Target, a bacterial thioesterase domain-containing protein: MSTDTPQTSHLSATAVTELIDASFPQIHASGRVMEIESVGHDIARVRMRLSEHNTRHGGTISGPAMFTVADFSIYVALIGRLGSAAIPSVTSNLNITFLTRPPARDVIAEARLVRVGRRLAYAEVALYSEGSSELIAHATGTYALVSSAPKA

Starting minibinder: MYFYKVELFNKKGKLLYKFKGFAENPFEFFKENEEDYEKYKKKYDPIIKMSRYSKDEVDKLGLN

The two are predicted to dock like this:
Amino acid sequence: MSTDTPQTSHLSATAVTELIDASFPQIHASGRVMEIESVGHDIARVRMRLSEHNTRHGGTISGPAMFTVADFSIYVALIGRLGSAAIPSVTSNLNITFLTRPPARDVIAEARLVRVGRRLAYAEVALYSEGSSELIAHATGTYALVSSAPKA
Amino acid sequence: MYFYKVELFNKKGKLLYKFKGFAENPFEFFKENEEDYEKYKKKYDPIIKMSRYSKDEVDKLGLN
């Protein structure tokens, strides 16, 4: 009666949040600005709430803030897919193009794992302002996976 | 600690300004270059690309 196979399972958004909070409590030093809204097998959706720490001149969302939520969203997707084994994963590279000026609204980051190998994962992120379907930025990244697949 | 690079292009694809270096996080990286970055951003309304690389990637690709 199972509708899912073990190979398509993923951690819940709550479980991923708990693992990240336990491993990196400093990530919320300025408050819980980034919230994990959903996690799937190869996707994650993260909301970066508007705050004074992520806005700059003219009341727009800063580039560093958008870079940060893009990075975080890929990490969330990796932990969702691979569990606690993904915690030590590190960026090999991350590249973002800022496409349009982001108004002072929440930012939605939708990460997709394009490929997950033994040693490397490749992902992309689409970034949107709350309430809009217009892409404000797009990112790609390669992440080094620290551990091999289980042997036994 | 990562190596960051930011590149600003005009609408025709010409590189207008670039800065790079090692930093703890992207906010520190931008703070160190904020004056020139904001000047070019305001004057040209550029397309902006930003990259972060591990130390190994920097060495492998010769990005310094």

All structures and binding changes described here were predicted by computation, not observed in experiments.

## Trial 1: P26K

The binder's helical Pro26 packed against the target's Pro64 and Phe67. Following P26K, the target was predicted to be bound far worse than by the starting design, which remained the reference. No reliable pose emerged. A long, charged lysine probably suited this nonpolar patch poorly.

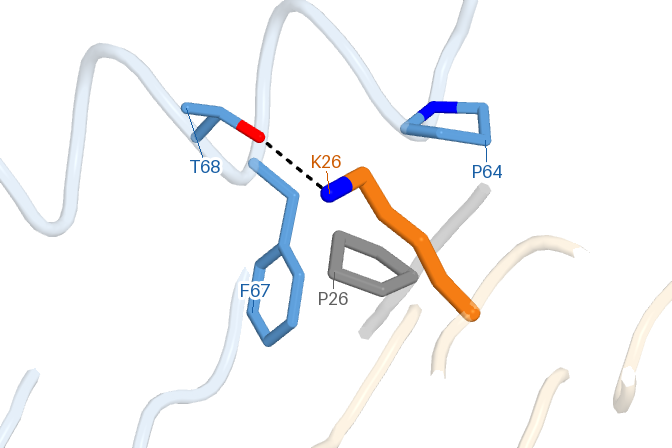
P26K near the target's Pro64, Phe67 and Thr68, with the old side chain gray, the new one orange and target residues blue. Dashes in these pictures mark polar contacts in a single prediction; the description keeps to bonds found in a majority of the models.

## Trial 2: R52M+S54N+E57L

Binder strand residue Arg52 packed on the target's Phe67 and Thr91, hydrogen-bonded to Thr91 and formed a salt bridge with Asp71. In the following loop, Ser54 and Glu57 hydrogen-bonded to target Ser92. The model suggested that these substitutions raised affinity, and the variant became the reference. Met52 kept the packing and a backbone bond to target Leu94, Asn54 added packing on Ser92, and Leu57 lay against Val90, Ser92 and Ala144. Nonpolar contact may have outweighed the lost polar bonds, though no substitution was isolated.

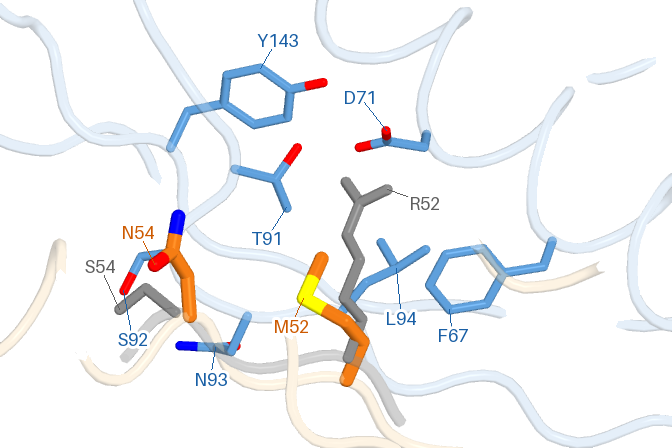
R52M and S54N beside target Phe67, Asp71, Thr91, Ser92 and Leu94.

## Trial 3: S51G+M52I+L57V

Binder Ser51 grazed the target's Leu94 and Asn95, Met52 rested on Phe67 and Thr91, and Leu57 covered Val90, Ser92 and Ala144. With this variant, binding was expected to fall sharply relative to the reference. Ile52 retained its contacts, but Val57 reached only Ser92, and binder Tyr4 left target Phe67. Reduced packing and a strand loosened by glycine could both have contributed.

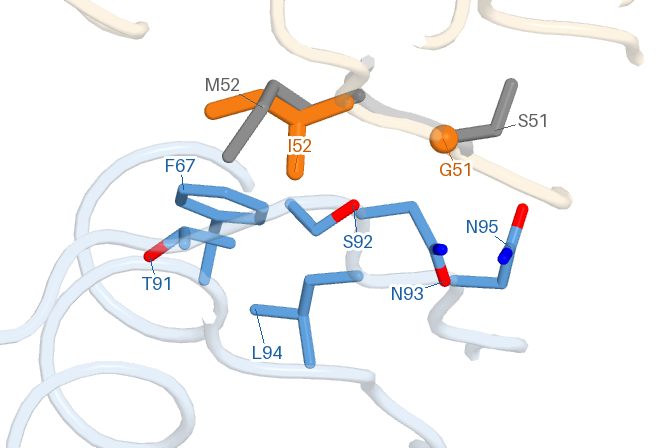
M52I and S51G beside target Phe67, Thr91, Leu94 and Asn95.

## Trial 4: K41H+I48K+M52F

The binder's helical Lys41 brushed target Arg56 and Arg101, while Ile48 packed on Phe98, and Met52 on Phe67 and Thr91. After these substitutions, the target was predicted to be bound worse than by the reference. His41 packed on Arg56, Lys48 still touched Phe98, and Phe52 added Asn93 and Leu94. These richer contacts did not explain the decline, although placing a charge beside Phe98 may have been costly.

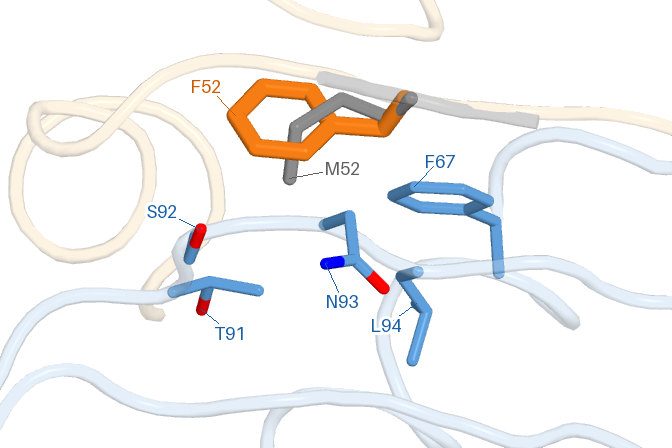
M52F beside target Phe67 and Thr91 through Leu94.

## Trial 5: L61K

Leu61, in the binder's C-terminal loop, hydrogen-bonded through its backbone to target Arg119. The model suggested that L61K left affinity higher than before, and it was carried forward into the reference. Lys61 had no lasting target contact, so the interface offered no explanation. Lysine may simply have suited a solvent-facing position better.

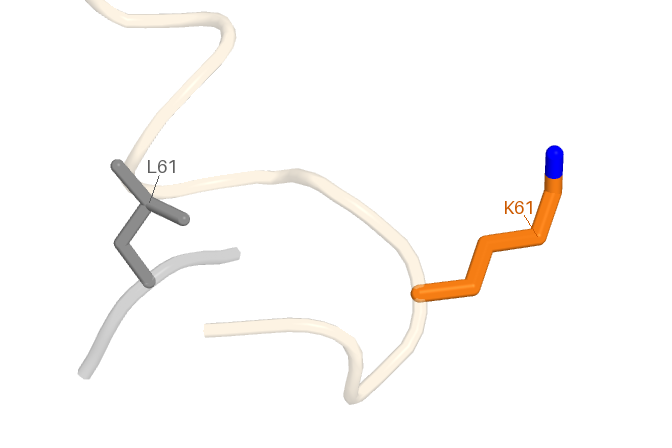
L61K, with the old binder laid onto the new pose and no target residue close enough to draw.

## Trial 6: N33L+K41R+K60L

Binder Asn33 and Lys60 had no steady target contact, and Lys41 skimmed target Arg56 and Thr60. For this variant, binding was expected to stay about level with the reference, which was retained. Neither leucine engaged the target. Arg41 hydrogen-bonded to Thr60 but approached the positively charged Arg101, effects that may have cancelled.

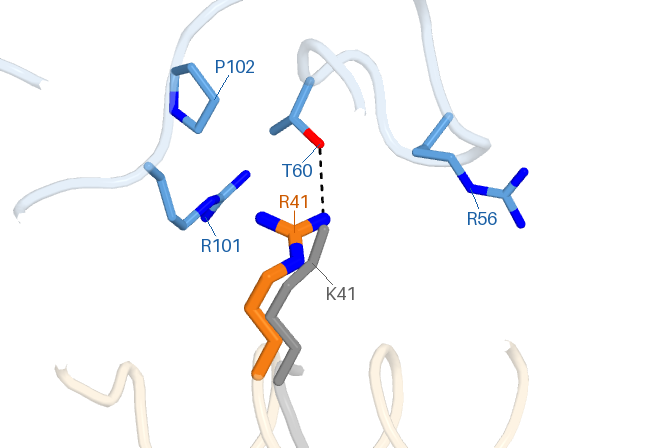
K41R near target Arg56, Thr60 and Arg101.

## Trial 7: E34Y+I48W+M52Y

Binder Glu34 formed a salt bridge with target Arg56, Ile48 lay on Phe98, and Met52 met Phe67 and Thr91. Following these substitutions, predicted binding was far worse than for the reference. The complex could not be modelled with confidence. Removing the acidic partner of Arg56 or crowding the strand with large rings might have been responsible.

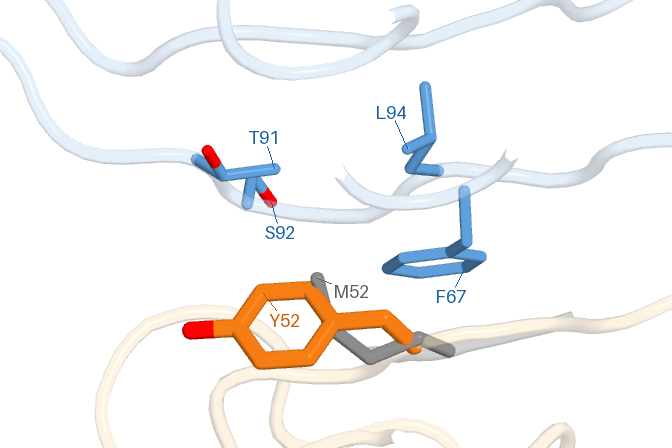
M52Y near target Phe67, Thr91, Ser92 and Leu94.

## Trial 8: K41R

Binder Lys41, in marginal contact with target Arg56 and Thr60, was now replaced alone. The model suggested that K41R left affinity roughly where it was, and it was not kept. Arg41 again bonded to Thr60 near Arg101, while binder Asn54 lost its bond to the target's Thr91 backbone. Gains and losses apparently balanced.

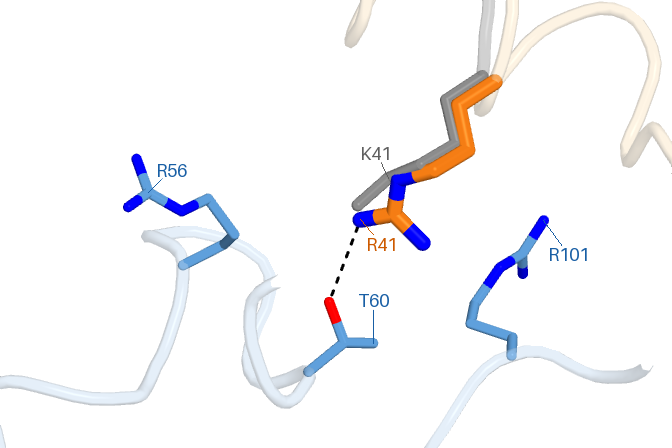
K41R alongside target Arg56, Thr60 and Arg101.

## Trial 9: F27M+E38K+M50F

On the binder's helix, Phe27 packed against target Pro64 and Ala65, and Glu38 formed a salt bridge with Arg56. On the strand, Met50 contacted target Phe67, Ile96 and Phe98. With all three replaced, binding was expected to drop steeply relative to the reference. Phe50 preserved those contacts, but Met27 only grazed the target, and Lys38 disengaged. Lost helix packing and the charge reversal beside Arg56 were both plausible causes.

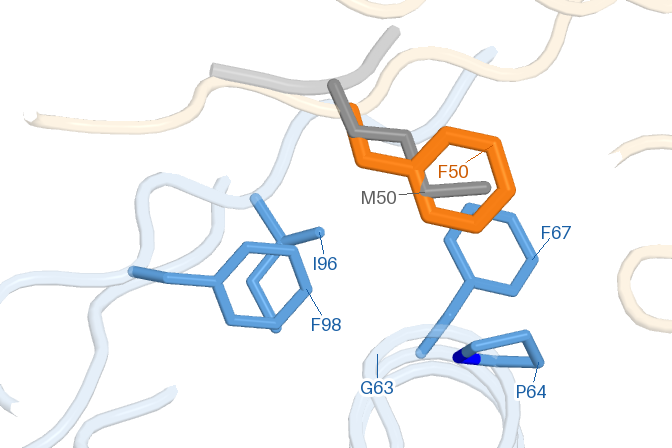
M50F among target Pro64, Phe67, Ile96 and Phe98.

## Trial 10: I47Y

Binder strand residue Ile47 lightly touched target Thr97 and Phe98. Following I47Y, the target was predicted to be bound worse than by the reference. Tyr47 made no persistent contact. So small a contact change explained little, but the branched isoleucine may have supported the strand better.

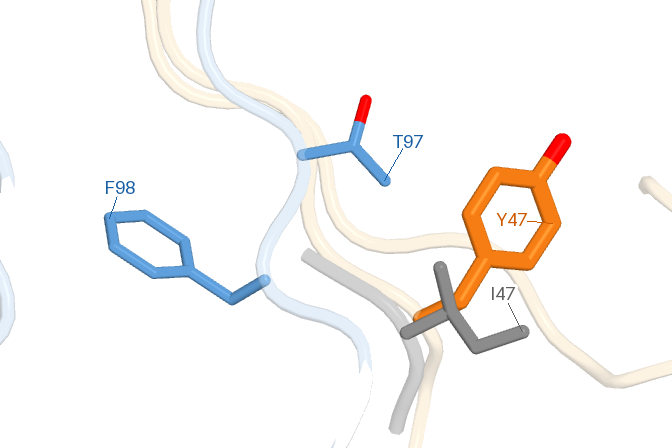
I47Y near target Thr97 and Phe98.

## Trial 11: D45N+I48L+N54S

Binder loop residue Asp45 grazed target Arg101, Ile48 packed on Phe98, and Asn54 bonded to the backbones of Thr91 and Ser92. The model suggested that this combination left affinity much lower. Leu48 held its contacts, but Asn45 lost touch and Ser54 lacked the Thr91 bond. The salt bridge from binder Glu34 to target Arg56 and packing between binder Met50 and target Phe98 also disappeared. Several modest losses may have accumulated.

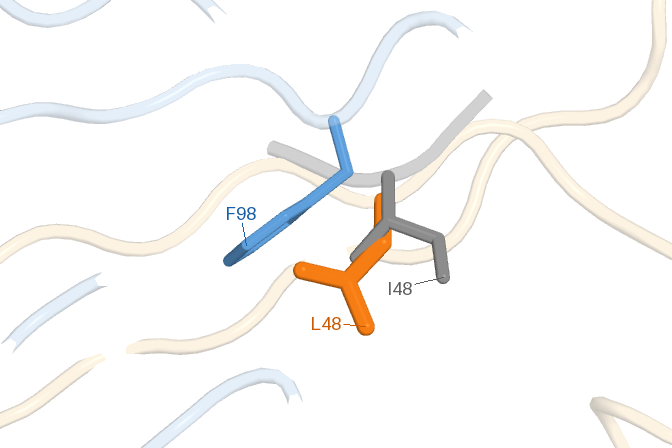
I48L beside target Phe98.

## Trial 12: S51W

Binder Ser51 sat in faint contact with target Leu94 and Asn95. Once S51W was introduced, binding was expected to decrease relative to the reference. Trp51 packed on Asn95, but a bulky ring was probably a poor match for this polar neighbor, to which serine hydrogen-bonded in several other models.

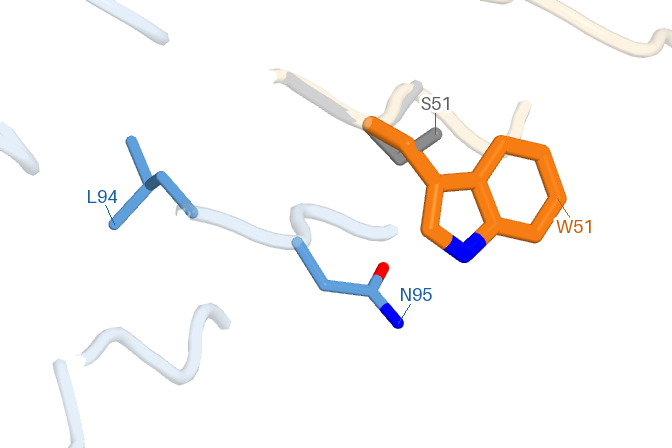
S51W beside target Leu94 and Asn95.

## Trial 13: K41Q+M52L+L57Y

Binder Lys41 brushed target Arg56 and Thr60, Met52 packed on Phe67 and Thr91, and Leu57 on Val90 and Ser92. After these substitutions, predicted binding was weaker than for the reference. Gln41 stayed peripheral, Leu52 matched methionine's contacts, and Tyr57 exchanged Ser92 for Ala144. The contacts gave no clear cause.

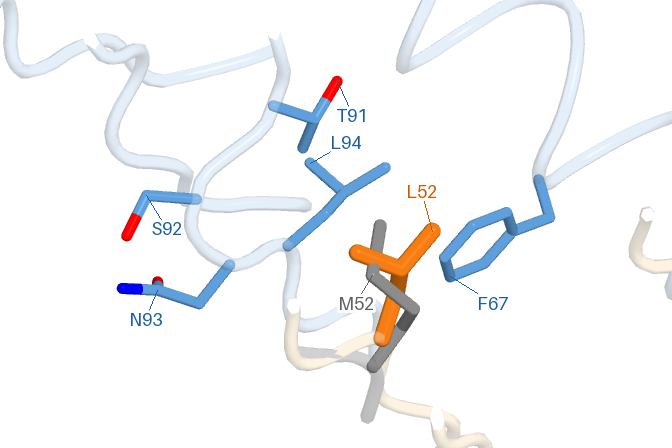
M52L against target Phe67, Thr91 and Leu94.

## Trial 14: F30Y+M50N+L57N

Binder Phe30 rested on target Pro64, Met50 on Phe67, Ile96 and Phe98, and Leu57 on Val90 and Ser92. The model suggested that these substitutions left affinity far lower. Tyr30 gained contacts and Asn50 added a bond to the Ile96 backbone, but Asn57 disengaged and binder Glu38 lost its salt bridge to target Arg56. Burying a polar amide among hydrophobic side chains probably contributed.

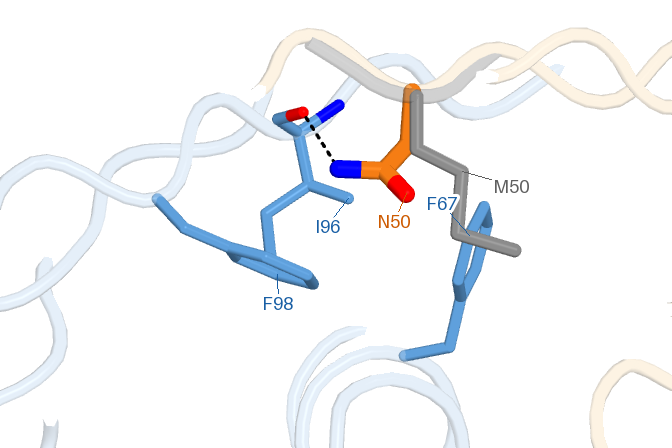
M50N among target Phe67, Ile96 and Phe98.

## Trial 15: M52T

Binder Met52 packed on target Phe67 and Thr91 and shared a backbone bond with Leu94. With M52T alone, binding was expected to decline relative to the reference. Thr52 kept Phe67 and the backbone bond but no longer reached Thr91, which binder Tyr2 now contacted. Since isoleucine, leucine and aromatic residues had also appeared here only in unfavorable combinations, methionine's long, flexible, unbranched chain may have fitted best.

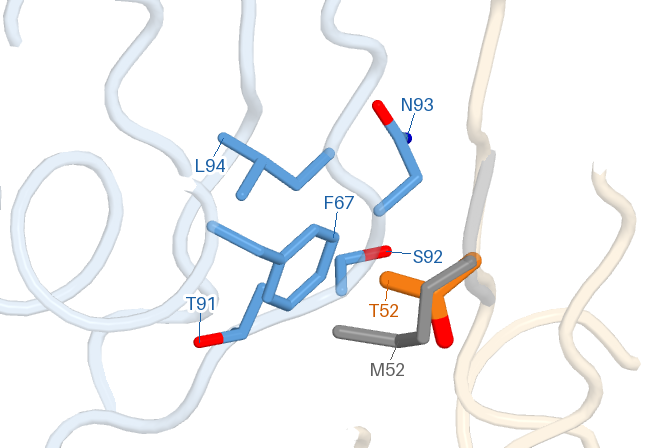
M52T near target Phe67, Thr91 and Leu94.

## Trial 16: K49E

Binder strand residue Lys49 packed against target Thr97. Following K49E, the target was predicted to be bound about as well as by the reference, which stood. Glu49 hydrogen-bonded to Thr97 instead, suggesting that this position tolerated either charge.

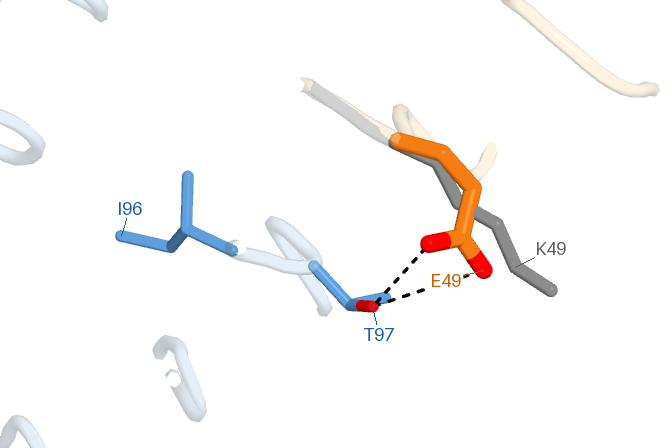
K49E beside target Ile96 and Thr97.

## Trial 17: K41R+K60L+N64I

Binder Lys41 skimmed target Arg56 and Thr60, while Lys60 and the terminal Asn64 had no stable target contact. The model suggested that this combination raised affinity, and it became the reference. Arg41 sat near Arg101, and neither Leu60 nor Ile64 engaged the target. Binder Ser51 bonded to target Asn95, as it had in less successful variants, so contacts did not explain the gain. Comparison with trial 6 pointed toward N64I, but it was never tested alone.

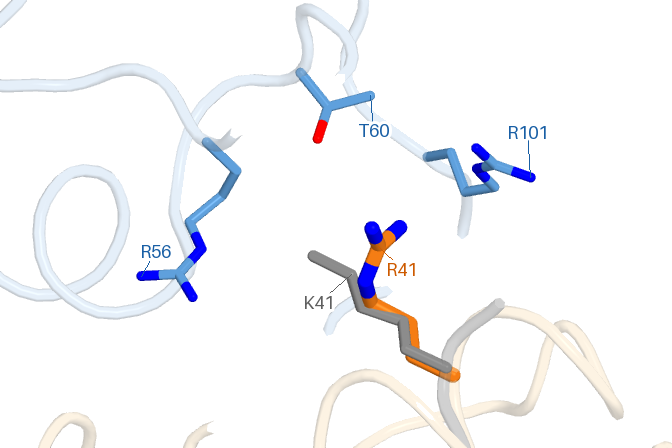
K41R near target Arg56, Thr60 and Arg101.

## What the predictions favored

The best design carried K41R+R52M+S54N+E57L+K60L+L61K+N64I and was predicted to bind far better than the start, with a confidently modelled interface.

Final sequence: MYFYKVELFNKKGKLLYKFKGFAENPFEFFKENEEDYEKYRKKYDPIIKMSMYNKDLVDLKGLI

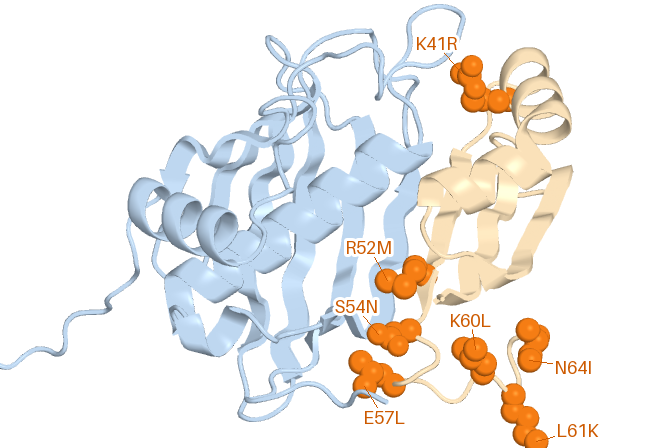
The final complex, with the target pale blue, the binder pale orange and side chains that differ from the start as orange spheres.

The predictions favored a binder strand paired with the target's, through backbone bonds from positions 48, 50, 52 and 54 to target Phe98, Ile96, Leu94 and Ser92. Nonpolar side chains suited this face: Ile48 on Phe98, Met50 among Phe67, Ile96 and Phe98, and Met52 on Phe67 and Thr91. Binder Asn54 and Leu57 continued the contact around target Ser92. Between these positions, a small polar residue suited 51, and 49 accepted either charge.

The target's helical patch of Pro64, Ala65 and Phe67 was covered by binder Tyr4, Pro26, Phe27 and Phe30, while acidic Glu34 and Glu38 paired with target Arg56. Support for many of these preferences came only from combined substitutions.

Single substitutions argued against lysine at binder position 26, tyrosine at 47, tryptophan at 51 and threonine at 52. Combinations cautioned against polar groups on the strand's hydrophobic face and against removing the acids facing Arg56. Additional contacts alone did not reliably improve predicted binding.